Designing a small binder for an HPt domain

A histidine gives this target its name. It is an HPt (histidine phosphotransfer) domain-containing protein from Bacteroidota, and the sequence shown may be just one domain of it.

The target sequence: MNFKIINVSYIEEVCNKSPELITEMVDIFREQVCEFKNDMKKLYEEKKYFDLGLMAHKAKSSIAIMGMDDLAAKLKELELQTKEGVKSENYIEYINDFVNQTDEAIKELDNYLLTL

The starting binder, a miniprotein of 70 residues: SKKEEELEKMLKEVAKLLKRFMRDPDKETQEEIVKRLKKILEEAKGSDDPEFREYVKKVIKLVENANEDD

Co-folded model of the target and the binder:
């Protein structure tokens, strides 16, 4: 199965190809992404950009572990911009990209879980 | 095999730490994950599965870079 957004090989090997452990990791990822999406949107709407940067930093860790290198790099960009207090007009584009890529990654993971 | 069972136990503990790290990424948990993965890699040195060893090395690198600041 070809994954466009996510790389499950790392998860498979760390979980020793255990369907139970892989499912648990996917469930955690799904839970974390849902919280990040909601929190990022709320923090952006409230103009709490420092806290948005903290959320981007936390999300970056989860995204990197799942092998989503391009999205992790974009989250690092957002984190750095919010730290400097610059380019706030671009923050919504980073958040939308996070939502879109994680939605697609979860779709790929759900299909992958059917193969277990 | 007794060796396979011990490896599975070690990987299960790493999975628990990864779940914790995904929910609350901190340096102590990061360092513990890396330490345990390196031990798994050492235990797998004579294994028939070089692909497993390569993926463990890649996961170590990913975890080490996950909290990279600046």
């Amino acid at each position: 199965m070809n994954f466009k957004i996510i790389n499950v090989s790392y998860i498979e090997e760390v979980c020793n190809k255990s369907p139970e452990l892989i499912t648990e990791m996917v469930d955690i990822f799904r839970e974390q992404v849902c919280e990040f999406k909601n929190d990022m949107k709320k923090l952006y709407e409230e103009k709490k950009y420092f806290d948005l940067g903290l959320m981007a930093h936390k999300a970056k860790s989860s995204i990197a572990i799942m092998g989503m290198d391009d999205l992790a790099a974009k989250l690092k960009e957002l984190e750095l911009q919010t730290k400097e207090g610059v380019k706030s007009e671009n923050y919504i584009e980073y958040i939308n990209d996070f939502v879109n890529q994680t939605d697609e990654a979860i779709k790929e993971l759900d299909n992958y879980l059917l193969t277990l | 095999s007794k060796k396979e069972e011990e490896l599975e136990k070690m990987l299960k503990e790493v999975a628990k730490l990864l779940k914790r790290f995904m929910r609350d990424p901190d340096k102590e948990t990061q360092e513990e994950i890396v330490k345990r993965l390196k031990k798994i890699l050492e235990e797998a040195k004579g294994s028939d599965d070089p692909e497993f060893r390569e993926y463990v090395k890649k996961v170590i690198k990913l975890v080490e870079n996950a909290n990279e600041d600046d």

Every structure and effect described here was computed by a prediction model, and none was measured. Each design added mutations to the best binder so far, called the reference. At first this was the starting binder, which the model could not place on the target with confidence.

The first design, F52L, left the score about level. Leucine is smaller than phenylalanine but still hydrophobic, and this swap in the binder's third helix produced no reliable pose.

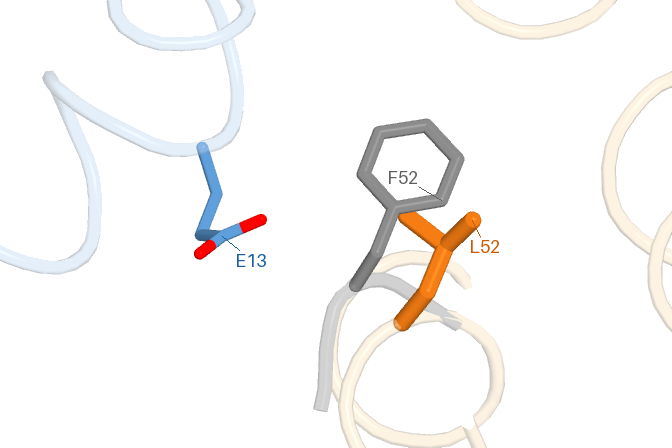
F52L near target E13, with the old side chain in gray, the new one in orange and target residues in blue. Only one of the repeated predictions is pictured each time, with dashes for its possible hydrogen bonds; the text counts only contacts that most of the models share.

V14L with D24N made no appreciable difference to the prediction. One enlarged a side chain in the first helix and the other removed a charge from a loop, but the binder's placement stayed uncertain.

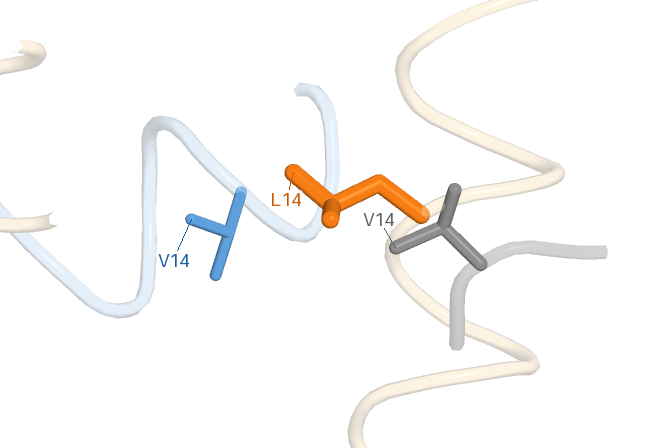
The binder's V14L beside the target's own V14.

E8H also scored like the reference. Replacing an acid with histidine early in the first helix gave no dependable contacts to interpret.

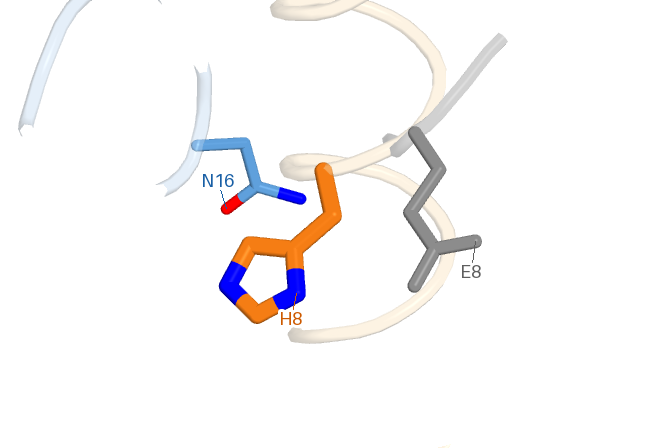
E8H with target N16.

F52L returned alongside K58T, and predicted binding was unchanged. With a short polar threonine in place of the third-helix lysine, the model still found no convincing arrangement.

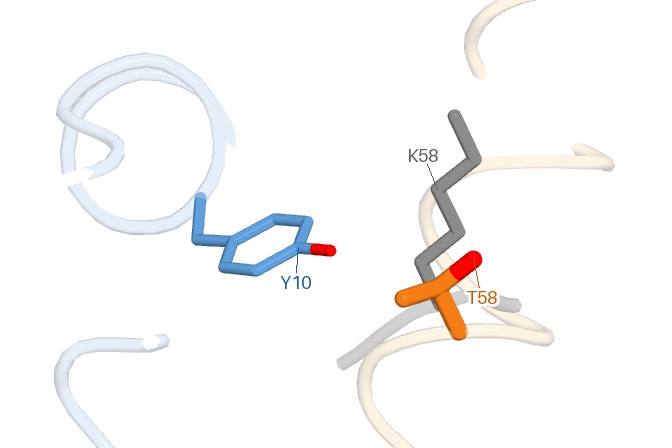
K58T with target Y10.

K12F with K58Y was no more likely to bind, by the model. Trading lysines for aromatic rings offered more surface to bury, yet the pose remained unresolved.

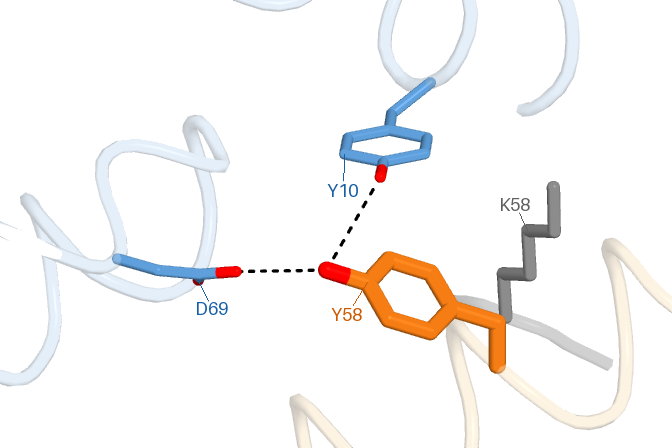
K58Y with target Y10 and D69.

V59N with D70Q scored about the same too. Amides in the third helix and at the binder's tail did not settle its position, so the starting sequence remained the reference.

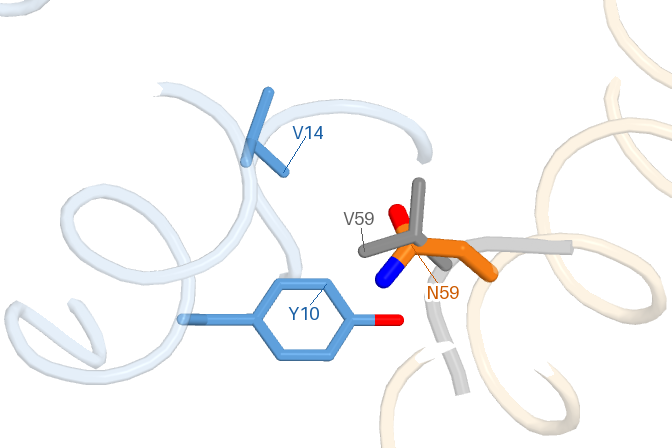
V59N with target Y10 and V14.

F52K with Y55F improved the modelled interface and became the reference. The binder now had a confident pose, in which K52 formed a salt bridge with target E13 and F55 rested against target Y10, E13 and V14. Lysine offers a charge that neither phenylalanine nor leucine could, and losing the tyrosine hydroxyl may make the ring at 55 easier to bury. Both explanations are plausible, but the mutations arrived together and neither can take the credit alone.

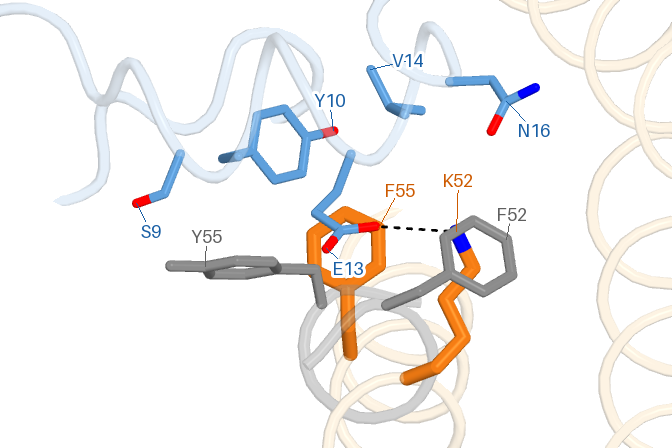
Y55F and F52K with target S9, Y10, E13, V14 and N16.

L62F with N67K was predicted to impair binding and was dropped. Binder L62 had leaned on target Y10, and binder N67 had hydrogen bonded to target S61. Now the pose as a whole became uncertain. The larger ring may have crowded the interface, or the lysine may have been a poor fit, and this design cannot separate the two.

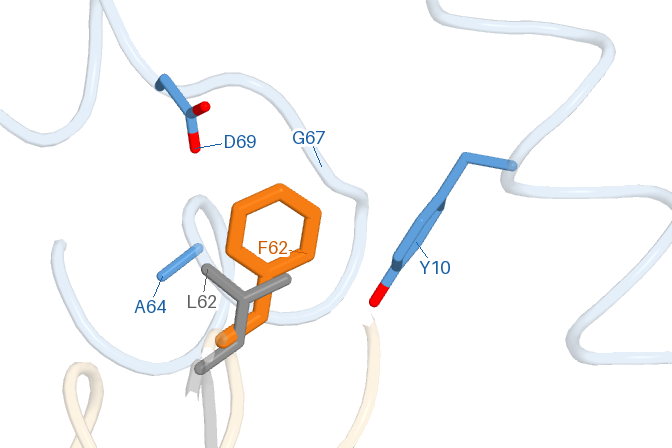
L62F with target Y10, A64, G67 and D69.

F21Y had little effect on the score and was not kept. The first-helix ring retained its contact with target I65 and, as tyrosine, also reached target S61. Binder L18 and L62 picked up target V14 and I65 respectively, while binder A66 lost target S61. Evidently there was room for the hydroxyl, but no clear reward.

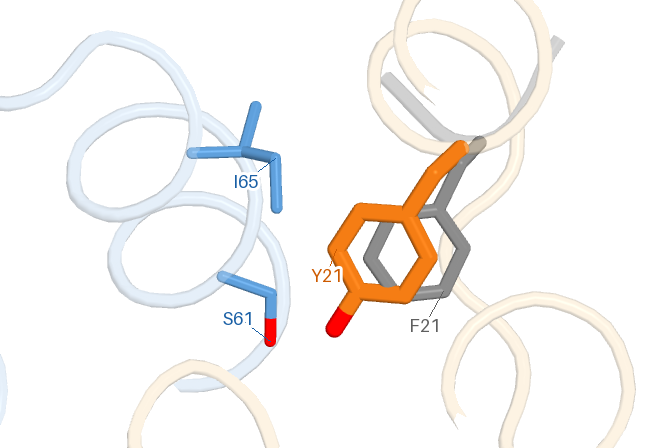
F21Y with target S61 and I65.

E8Q with E68Y came out level with the reference, which stayed in place. Binder position 8 only grazed target N16 with either side chain. In the binder's tail, the backbone hydrogen bond at 68 moved from target K60 to H57. The binder gained packing against target V14 and I65 but lost contacts with target S61 and K83, changes that may have cancelled out.

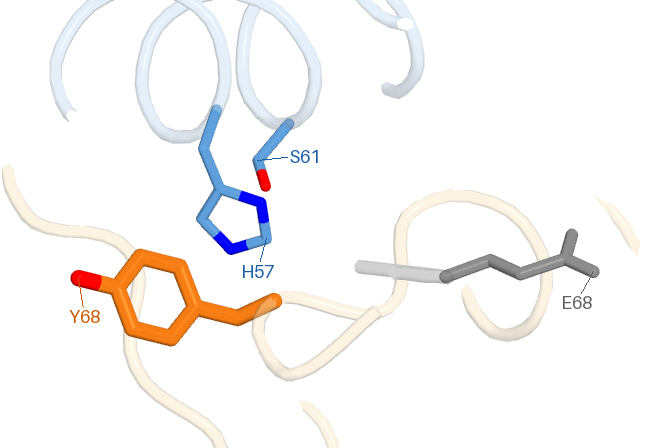
E68Y with target H57 and S61, the old binder laid onto the new pose.

F21Y paired with E68K was neither superior nor inferior by the score, and was set aside. Binder Y21 again met target S61 and I65, and binder K68 kept the backbone hydrogen bond to target K60 while adding target K76. Other contacts shuffled, including the loss of binder F55 against target V14. Backbone bonding may explain why position 68 tolerated acidic, aromatic and basic side chains.

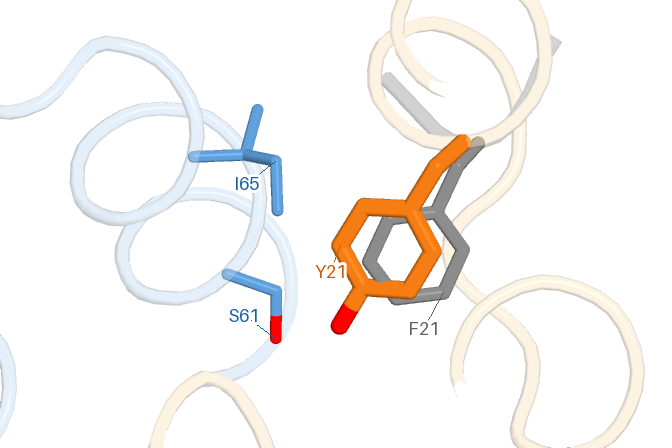
F21Y, from the design that also carried E68K, with target S61 and I65.

A15I left the modelled interface about as good as before and was not adopted. Alanine had only brushed target L21 and M25, whereas isoleucine packed against both. However, binder M22 lost its contact with target M25, and binder A66 and D69 lost theirs with target S61 and K83. Closer packing in one spot seems to have been offset elsewhere.

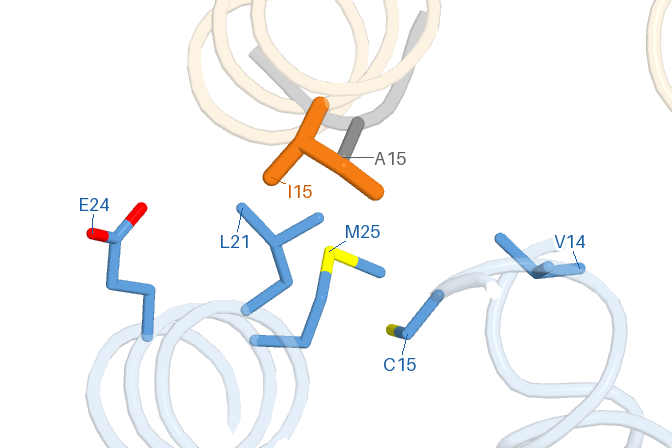
A15I with target V14, C15, L21, E24 and M25.

L62A brought no real change in predicted binding, so the leucine stayed. The alanine touched target A64 instead of Y10. The backbone hydrogen bond of binder M22 switched from target S62 to Q32, binder P25 lost target K58, and binder N67 lost its bond to target S61. Since neither the leucine's contact nor the N67 bond proved essential, losing them probably does not by itself explain the earlier L62F and N67K result.

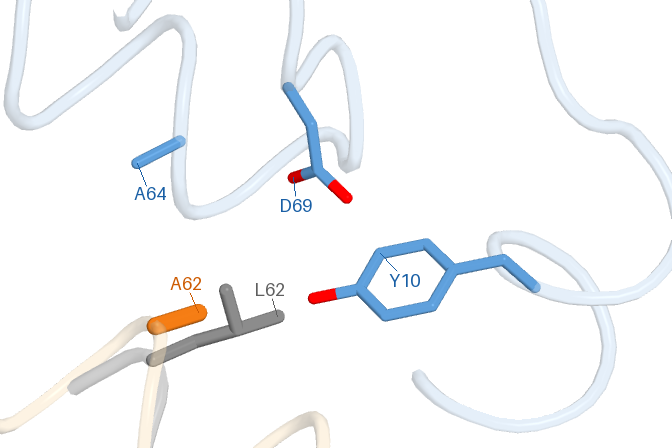
L62A with target Y10, A64 and D69.

L11I barely moved the score and was not carried forward. Isoleucine turned a glancing contact with target N16 into packing, and binder D70 gained a backbone hydrogen bond to target K76. A polar loop residue like N16 probably offers a hydrophobic side chain little.

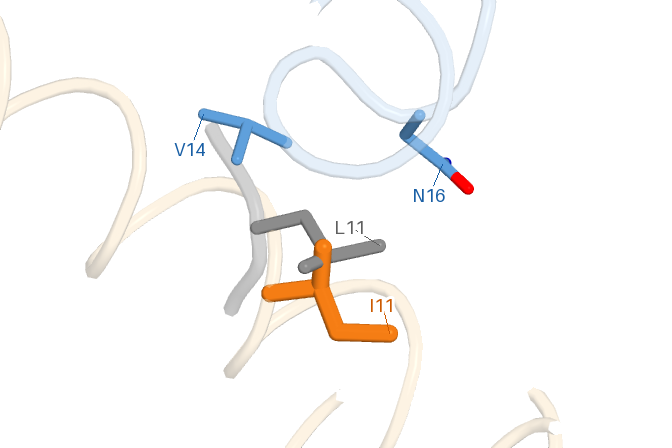
L11I with target V14 and N16.

K19V was predicted to improve binding and joined the reference. The first-helix lysine had made a salt bridge with target E24 and lain against target M25 and I28. Valine gave up the bridge and I28, packing instead against target L21, E24 and M25. Binder L62 also gained target A64, while binder D69 lost its bond to target K83. A compact nonpolar group may suit this largely hydrophobic patch better than a long charged one, and exposed salt bridges often contribute little because water competes for both partners.

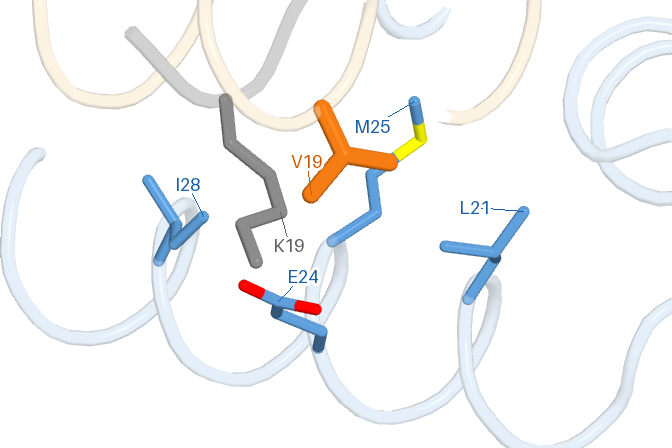
K19V with target L21, E24, M25 and I28.

With P25L the modelled interface deteriorated sharply, and the mutation was discarded. The proline, in the loop after the binder's first helix, had no consistent target contact in this reference, and leucine only skimmed target S61 and S62. Those contacts do not explain so large a loss. Proline restricts the backbone, so it may have held the loop in a shape that positioned the neighboring helices.

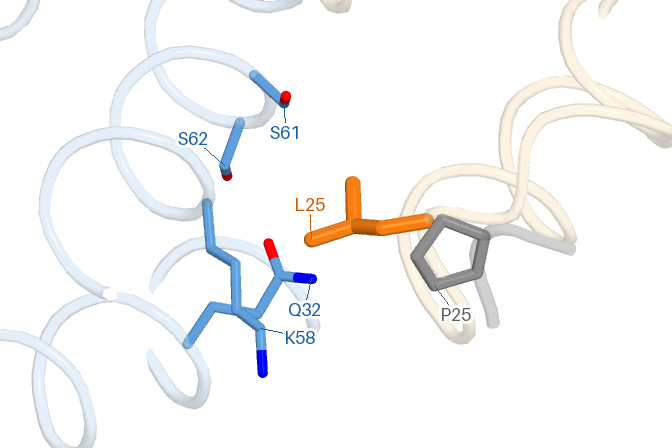
P25L with target Q32, K58, S61 and S62.

L18F with K61M was superior by the score and became the reference. Binder L18 had hardly reached target V14, whereas F18 packed against both V14 and I65 of the target. Binder position 61 made no lasting target contact as lysine or methionine. Binder A66 gained target I65, while binder V19 and M22 lost target M25 and F29 respectively. A ring spanning hydrophobic residues on separate target helices is an appealing explanation, but L18F was never tried alone and K61M may have helped indirectly.

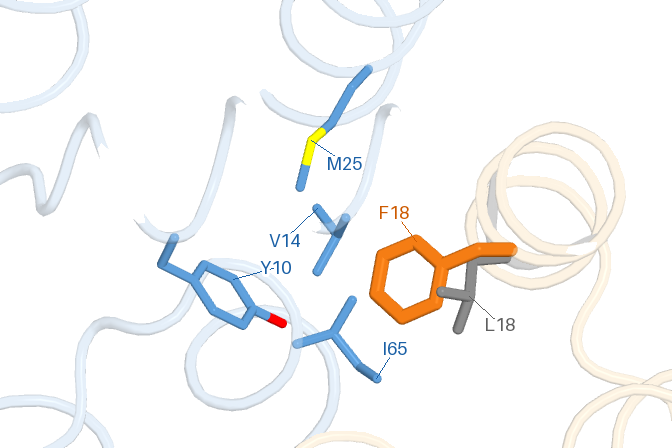
L18F with target Y10, V14, M25 and I65.

That design was the best overall, carrying L18F, K19V, F52K, Y55F and K61M. It had a confidently predicted interface and was far more likely to bind, by the model, than the starting sequence.

The final binder: SKKEEELEKMLKEVAKLFVRFMRDPDKETQEEIVKRLKKILEEAKGSDDPEKREFVKKVIMLVENANEDD

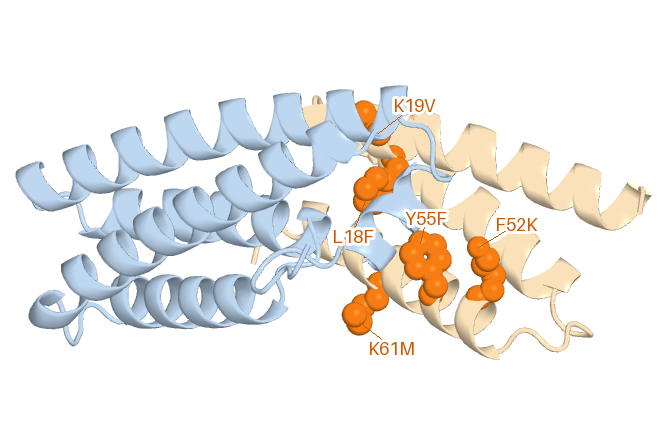
The final complex, with the target in pale blue, the binder in pale orange and the side chains that differ from the start as orange spheres.

For this target, the predictions favor a hydrophobic center with complementary charges around it. On the binder's first helix, that means phenylalanine at 18 against target V14 and I65, and a compact valine at 19 against target L21 and E24. Binder M22 reaches across target M25, I28, I65 and M66 and makes a backbone hydrogen bond to target Q32, while binder A15 and R23 rest on target C15 and I28. On the third helix, the model favors phenylalanine at 55 against target Y10, E13 and V14, with lysines at 52 and 58 pairing with target E13 and D69. Leucine at 62 meets target Y10 and A64, though alanine was tolerated, and binder A66 lies against target I65 with a backbone hydrogen bond to target S61. Several of these residues were never varied on their own, so their individual worth is uncertain.

The predictions argue for keeping the binder's loop proline at 25, where leucine was very costly, and for avoiding L62F together with N67K. They showed no benefit from the changes tried at binder positions 8, 11, 15, 21 and 68, even when those added contacts.